# Interface replacements in a minibinder against a Lactococcus SocA-like antitoxin

The starting design was a 72-residue minibinder that laid two helices against an antitoxin SocA-like Panacea domain-containing protein from Lactococcus.

Target sequence: MSDFNVQKPISVANFIIDYAQKTGKTVSNLQLQKIMYFTQGAFLIKYGTPLLDGKFSRWQYGPVMKEVYLTFKTYGSSPILNLATSSNDSNDLFNINKASLVSKESVNNDGAFEYLKRIISKLIDIRPWDLVDFSHQQDVWYKYQIQILKHEAPDYNNEDIKEACKGYSYLWELN

Starting binder sequence: MLTKEDKHLIRFAIYALYSFSEKISGEMTEDDRIQLEQDIDYLEEFIELHPDSPNRPLFLSILAFLKRIRSM

Co-folded model of the target and the binder:
């Protein structure tokens, strides 16, 4: 099992948004959530270890990381334009414009970092609603439909994500 | 036969009716409000990404209804 540092969800979100900006693409909050979900699946399959330090919830339109969703919800349906910045602690006055992004250094494993970049480069080009459809077709989402409607479904565990995403590696592995 | 778009129409409609039922039968929780906001956002994005949909008037009607539920 390869060692790499688990990353904050917001740092991965910022990395995806930054990638989109630098490549002339857009990313919405919906798209961001699905890219993060399949990225977590990819890391669980390849490394047995999650990349993201957080949990996905089962919501009506597939997996959602609530913290990340709330951070960017003010964009509504529009493309996300700005990276999320540091928290509001007393040191924010000195770092208020600093965004936390995943880096080669923060991951501390060059192979894992290159894999992350490859995954994002493939998933960003998939239609957002196709990613939603893929997540809806997974039994780990589908079997909870009634509970999801009632907002009572449990969060995904990592085994759910790993097993469900095994049939979807072609989305990020094709060259 | 149902298309992928028909399935999404049905899902948005079911959620709208359930949200309405929840609103009239009791107080919505904070999590309920957050998820209603997400459904509104996602429906708006869906509509924008499908400008030529023959179901556009129905999606717009559902969106208006969801927004009404939010403001109740």
């Amino acid at each position: 099992m390869s060692d790499f540092n688990v990353q904050k969800p917001i740092s991965v979100a910022n990395f995806i948004i930054d990638y989109a900006q630098k490549t002339g693409k857009t990313v919405s909050n919906l798209q961001l959530q699905k890219i993060m979900y399949f990225t977590q699946g990819a890391f669980l399959i390849k490394y047995g270890t999650p990349l993201l330090d957080g949990k996905f919830s089962r919501w009506q339109y597939g997996p959602v990381m609530k913290e990340v969703y709330l951070t960017f919800k003010t964009y509504g349906s529009s493309p996300i334009l700005n990276l999320a910045t540091s928290s509001n602690d007393s040191n924010d006055l000195f770092n208020i414009n600093k965004a936390s992004l995943v880096s080669k250094e923060s991951v501390n494993n060059d192979g894992a970092f290159e894999y992350l970049k490859r995954i994002i480069s493939k998933l960003i080009d998939i239609r957002p609603w196709d990613l939603v459809d893929f997540s809806h077709q997974q039994d780990v989402w589908y079997k909870y439909q009634i509970q999801i409607l009632k907002h009572e479904a449990p969060d995904y565990n990592n085994e759910d994500i790993k097993e469900a995403c095994k049939g979807y590696s072609y989305l990020w592995e094709l060259n | 036969m149902l298309t992928k778009e028909d399935k999404h129409l049905i899902r948005f409609a079911i959620y709208a009716l359930y949200s309405f039922s929840e609103k009239i039968s009791g107080e919505m929780t904070e999590d309920d409000r957050i998820q209603l906001e997400q459904d509104i956002d996602y429906l708006e994005e869906f509509i924008e990404l499908h400008p030529d949909s023959p179901n556009r008037p129905l999606f717009l009607s559902i969106l208006a209804f969801l927004k009404r539920i939010r403001s109740m």

On binder helix 1, H8 and F12 lay against target W129, while I14, Y15 and Y18 gathered around target L149. Helix 2 covered an aromatic surface, with I34 and Q38 against target W59 and Y69, and Y42 against target L30, Y61 and W129. Binder D31 formed a salt bridge with target K66, and binder E45 hydrogen-bonded to target S28.

Every structure and binding outcome described here was computed rather than measured. Each design was made from, and compared with, the best one so far, called the reference. All replacements were in the binder.

## 1. Q35R, D39A, E48R

Q35R, D39A and E48R were together predicted to bind better than the start. R35 stayed against target W59 and H151 and added a hydrogen bond to the target R58 backbone. R48 reached the backbone of target S77, where E48 had lacked a steady partner. These long hydrogen-bond donors may have outweighed the loss of the bond from D39 to target Y61. This design became the reference.

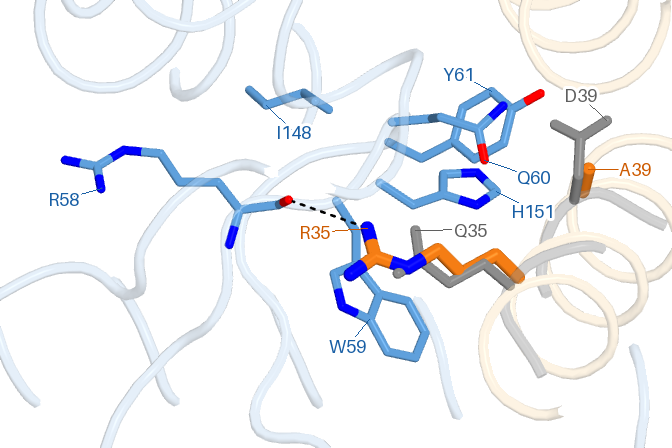
Q35R and D39A beside target R58, W59, Y61 and H151, with old side chains gray, new ones orange and target residues blue. These views use one predicted model apiece and draw its polar contacts as dashes; the text counts only contacts that most of the models share.

## 2. A16Y, Q38W, D41S

The calculation disfavored A16Y with Q38W and D41S. The tryptophan reached additional target residues L30, Y61 and V64, but binder positions 38 and 41 both lost hydrogen bonds to target Y69. Binder F12 also lost a backbone hydrogen bond to target Y61. Broader packing apparently did not compensate.

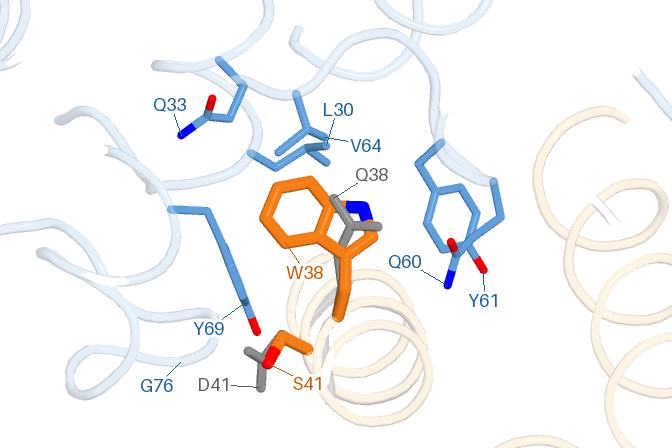
Q38W and D41S near target L30, Y61, V64, Y69 and G76.

## 3. D32E, D41V, L49F

A design carrying D32E, D41V and L49F was predicted to bind worse. The longer E32 lost the hydrogen bond to target H151, and valine could not keep the bond from D41 to target Y69. F49 gained contact with target W129, but the lost polar links may have mattered more.

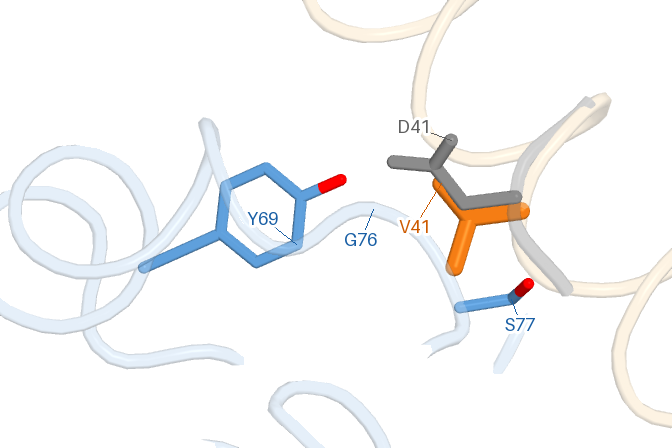
D41V beside target Y69, G76 and S77.

## 4. D32H, D41K, E44L

D32H, D41K and E44L were predicted to be severely damaging. The binder could not be placed reliably, so its new contacts were unknown. Helix 2 had lost three acidic side chains, including the partners of target H151 and Y69, which plausibly contributed.

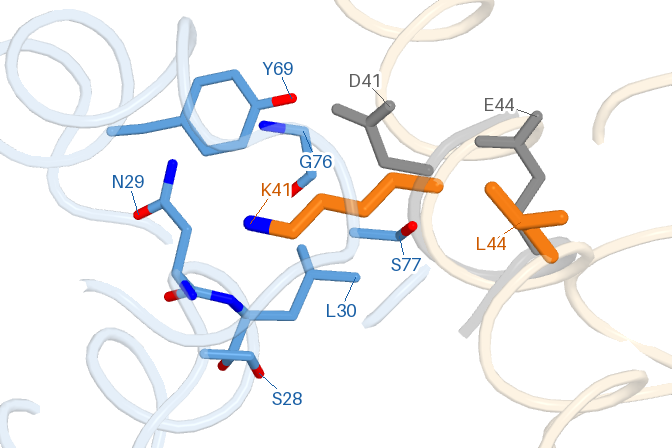
D41K and E44L laid onto the reference pose near target Y69, G76 and S77.

## 5. R35N, E45D

The pair R35N and E45D was strongly disfavored by the calculation. N35 met target Q60 instead of R58, W59 and H151, while D45 lost the hydrogen bond to target S28. The salt bridge from binder D31 to target K66 also disappeared, suggesting that the shorter side chains let the helix shift.

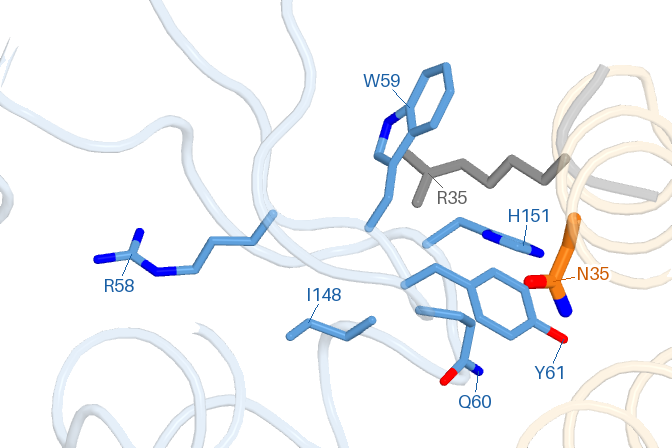
R35N among target R58, W59, Q60 and H151.

## 6. Y15D, Y42F

Y15D with Y42F was predicted to be tolerated, with no clear change, and the reference stayed. F42 kept the tyrosine's contacts with target L30, Y61, W129 and V132, so the hydroxyl seemed dispensable here. D15 retained target L149 but gave up H136 and W141.

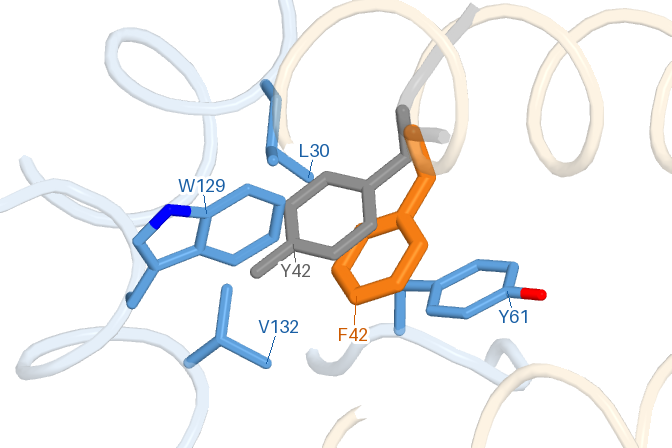
Y42F against target L30, Y61, W129 and V132.

## 7. Y18K, D31G, Y42K

With Y18K, D31G and Y42K, the design was predicted to bind far worse. No dependable arrangement of the complex emerged. Possible causes included removing the aromatic ring beside target L149, deleting the charge partner of target K66, and putting lysine into the largely nonpolar site around binder position 42.

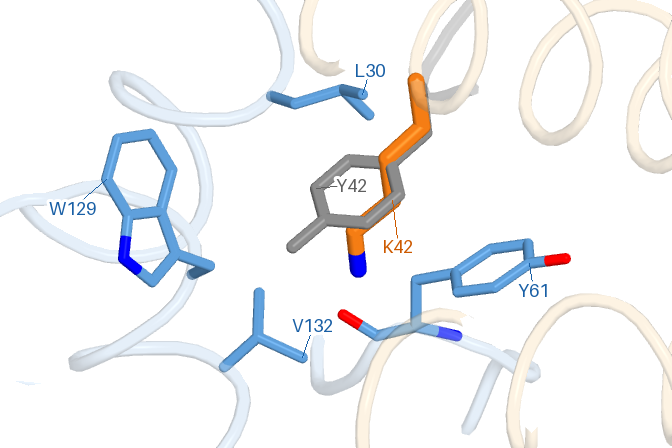
Y42K laid onto the reference pose beside target L30, Y61, W129 and V132.

## 8. Y15G, Y42F

The calculation neither favored nor disfavored Y15G with Y42F, and neither was kept. G15 only grazed target Q60 and L149, and F42 held target L30 and Y61 but left W129 and V132. Binder K4 gained a salt bridge to target D133. A large side chain at position 15 again appeared unnecessary.

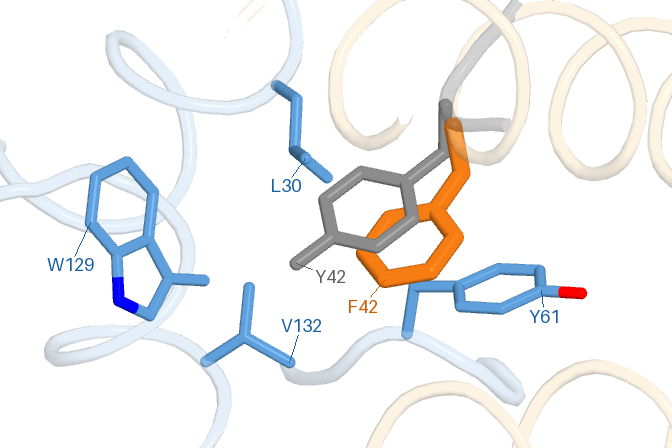
Y42F with target L30, Y61, W129 and V132 nearby.

## 9. A16Y, F46I

A16Y and F46I were predicted to be damaging. I46 still touched target W129, and Y16 settled against target Q60, but target Y61 lost its backbone hydrogen bond with binder F12 and its contact with binder A39. The same losses accompanied A16Y in design 2, suggesting that bulk here disturbed the neighboring fit.

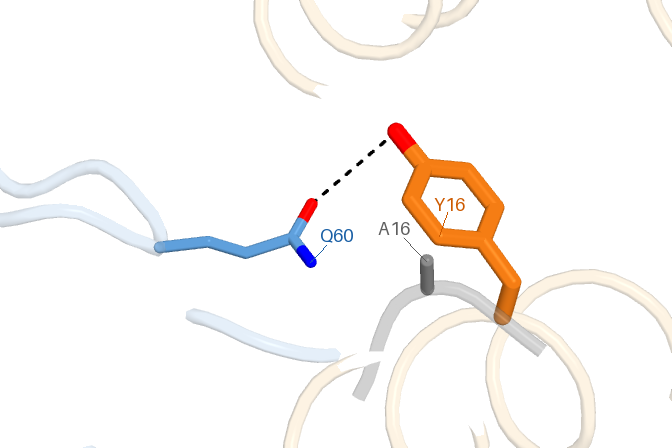
A16Y beside target Q60, with the old binder laid onto the new pose.

## 10. R11S, Q38M

The calculation favored R11S with Q38M. Position 11 exchanged a salt bridge to target D133 for a hydrogen bond to target Q60. M38 kept the contacts with target W59 and Y69 and added Y61, perhaps because flexible, nonpolar methionine fits well among aromatic rings. Both replacements entered the reference, their separate effects unresolved.

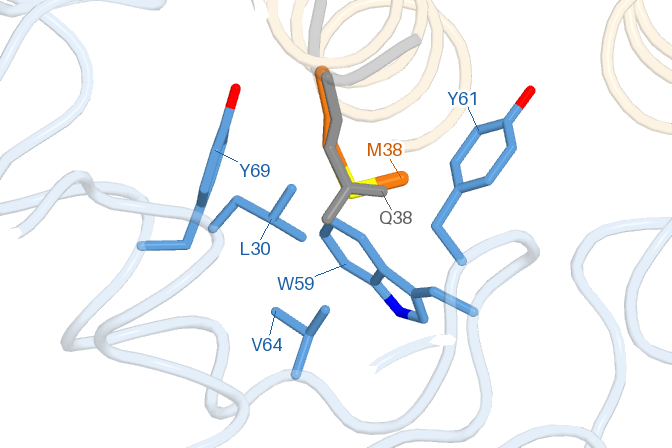
Q38M among target W59, Y61 and Y69.

## 11. S11R, Y15I, A39D

S11R, Y15I and A39D were predicted to bind about as well as the reference, which was retained. R11 hydrogen-bonded to target H136 in place of Q60, and I15 lost the tyrosine's bond to target H151. D39 regained its bond to target Y61, so gains and losses may have balanced.

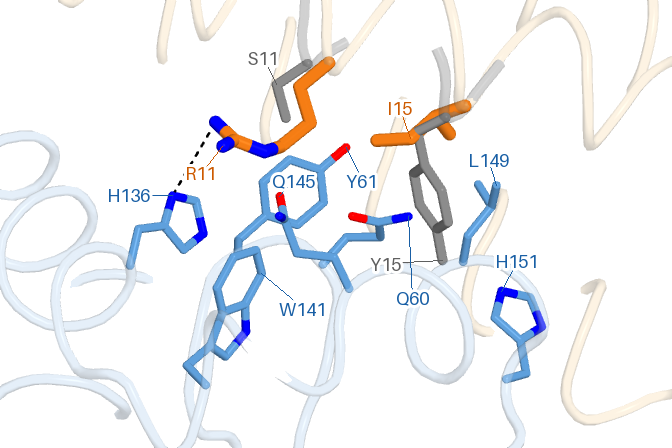
Y15I and S11R near target Q60, Y61, H136 and H151.

## 12. M38Q, A39D, F46Y

Combining M38Q, A39D and F46Y was predicted to be advantageous. Q38 touched the same target aromatics as methionine, although the backbone bond to target Y69 was lost. D39 hydrogen-bonded to target Y61, and Y46 stayed on target W129. The restored D39 bond may have helped, but it had brought no net gain in design 11, and the contacts showed no role for the new hydroxyl. All three replacements were carried forward.

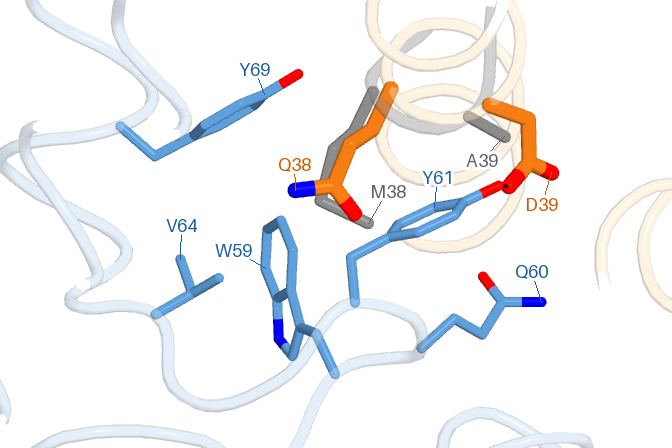
M38Q and A39D beside target W59, Y61 and Y69.

## 13. R35Y, Q38E, L49K

The calculation strongly disfavored R35Y, Q38E and L49K. Y35 still lay against target W59 and H151, but K49 lost the leucine's contact with target P128. E38 traded packing against target Y69 for a backbone hydrogen bond. Removing a positive charge and adding a negative one beside target W59 may have suited that aromatic surface poorly.

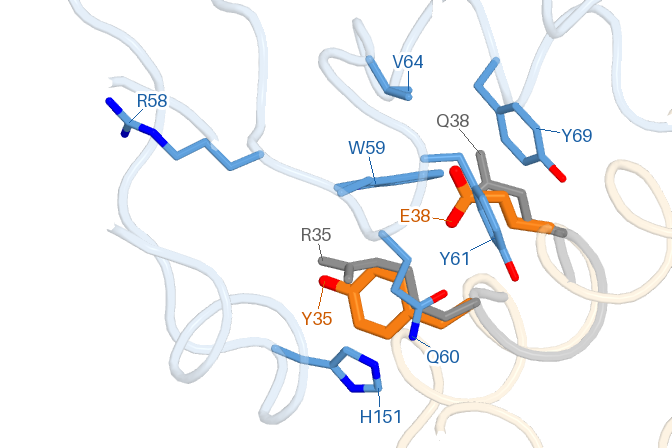
Q38E and R35Y near target W59, Y61, Y69 and H151.

## 14. I34R, Y42Q, Y46F

Far worse binding was predicted for I34R, Y42Q and Y46F. The binder's placement was too uncertain to read contacts. I34 had covered target W59 and L70, and Y42 target L30, Y61 and Y69, so polar replacements probably spoiled hydrophobic packing. F46 was a less likely cause, having appeared in earlier references.

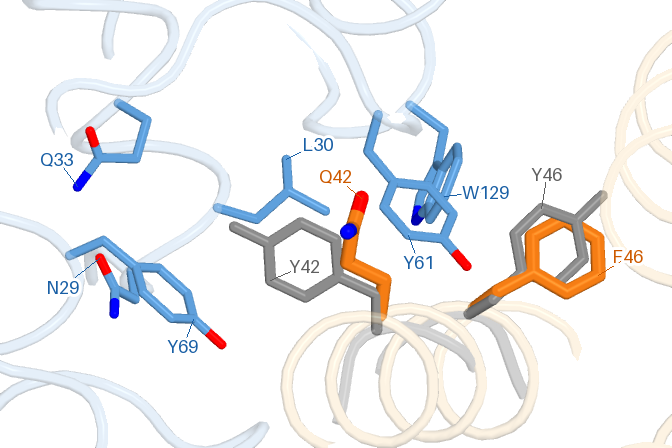
Y42Q and Y46F laid onto the reference pose near target L30, Y61, Y69 and W129.

## 15. H8M, E22S, R35L

H8M, E22S and R35L were predicted to be highly damaging. M8 lay against target W129, V132 and D133 but lacked the histidine's hydrogen bond to D133. S22 lost only a marginal contact with target H151. L35 kept target W59 and H151, suggesting that nonpolar packing could not replace the polar chemistry at position 8, 35 or both.

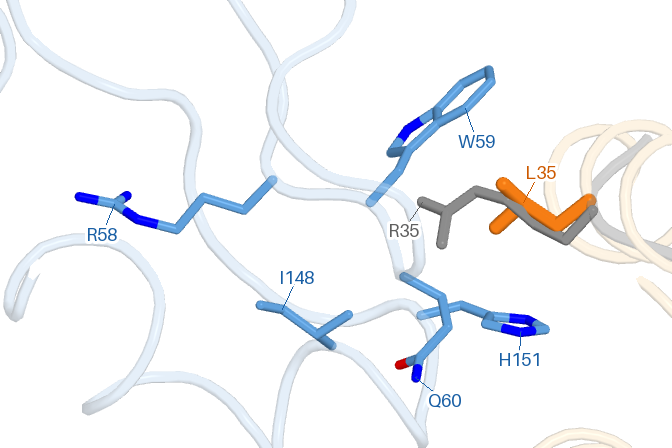
R35L beside target R58, W59 and H151.

## 16. G26E, Y42F, E45Q

The design with G26E, Y42F and E45Q was predicted to bind much worse. Loop position 26 had no lasting target contact before or after. F42 touched target W129 instead of Y69, while binder H8 and F12 lost that tryptophan. Q45 kept the bond to target S28 but left L30 and S77. Since Y42F had been tolerated in an earlier reference, the lost charge at 45 or lost glycine flexibility seemed likelier causes.

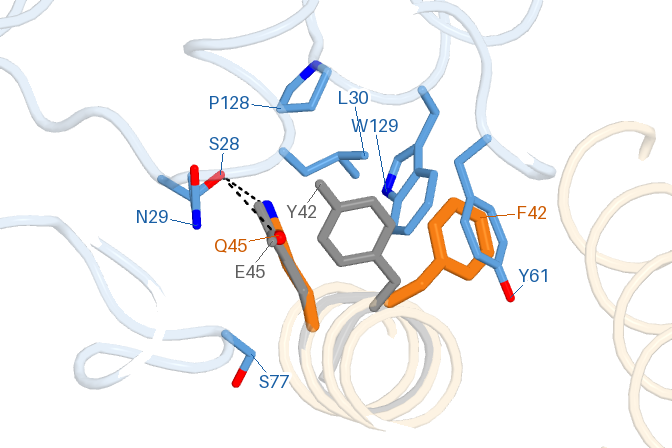
Y42F and E45Q near target S28, L30, Y61, S77 and W129.

## The final design and what the target wants

Design 12 was the best overall and was predicted to bind far better than the start. Its net replacements were R11S, Q35R, F46Y and E48R.

Final binder sequence: MLTKEDKHLISFAIYALYSFSEKISGEMTEDDRIRLEQDIDYLEEYIRLHPDSPNRPLFLSILAFLKRIRSM

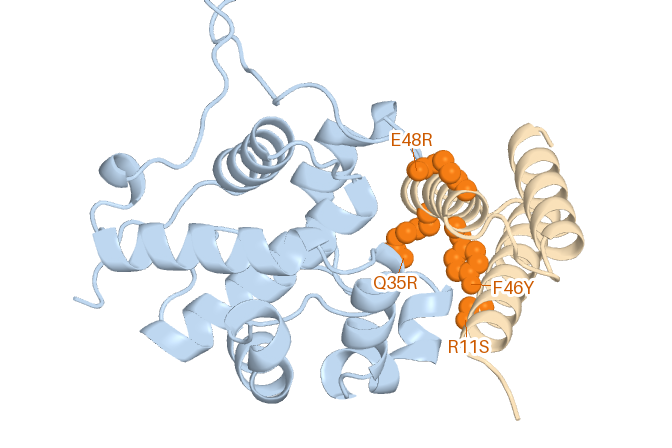
The final complex, with the target pale blue, the binder pale orange and side chains differing from the start as orange spheres.

The predictions favored hydrophobic and aromatic cover over target L30, W59, Y61, Y69 and W129. The binder supplied it with F12, I34, and aromatic rings at 42 and 46. Beside them, the favored designs had arginine at 35 and an uncharged glutamine or methionine at 38.

Around this center, the predictions favored matched polar pairs: binder H8 with target D133, D31 with target K66, D32 with target H151, E45 with target S28, and R48 with the target S77 backbone. Binder positions 11, 15 and 39 were more permissive.

The calculation disfavored designs with bulky aromatics at binder positions 16 or 38, arginine at 34, lysine or glutamine at 42, or replacements of D32, R35, D41 or E45. Because replacements always came in groups, these preferences at single positions remained inferences.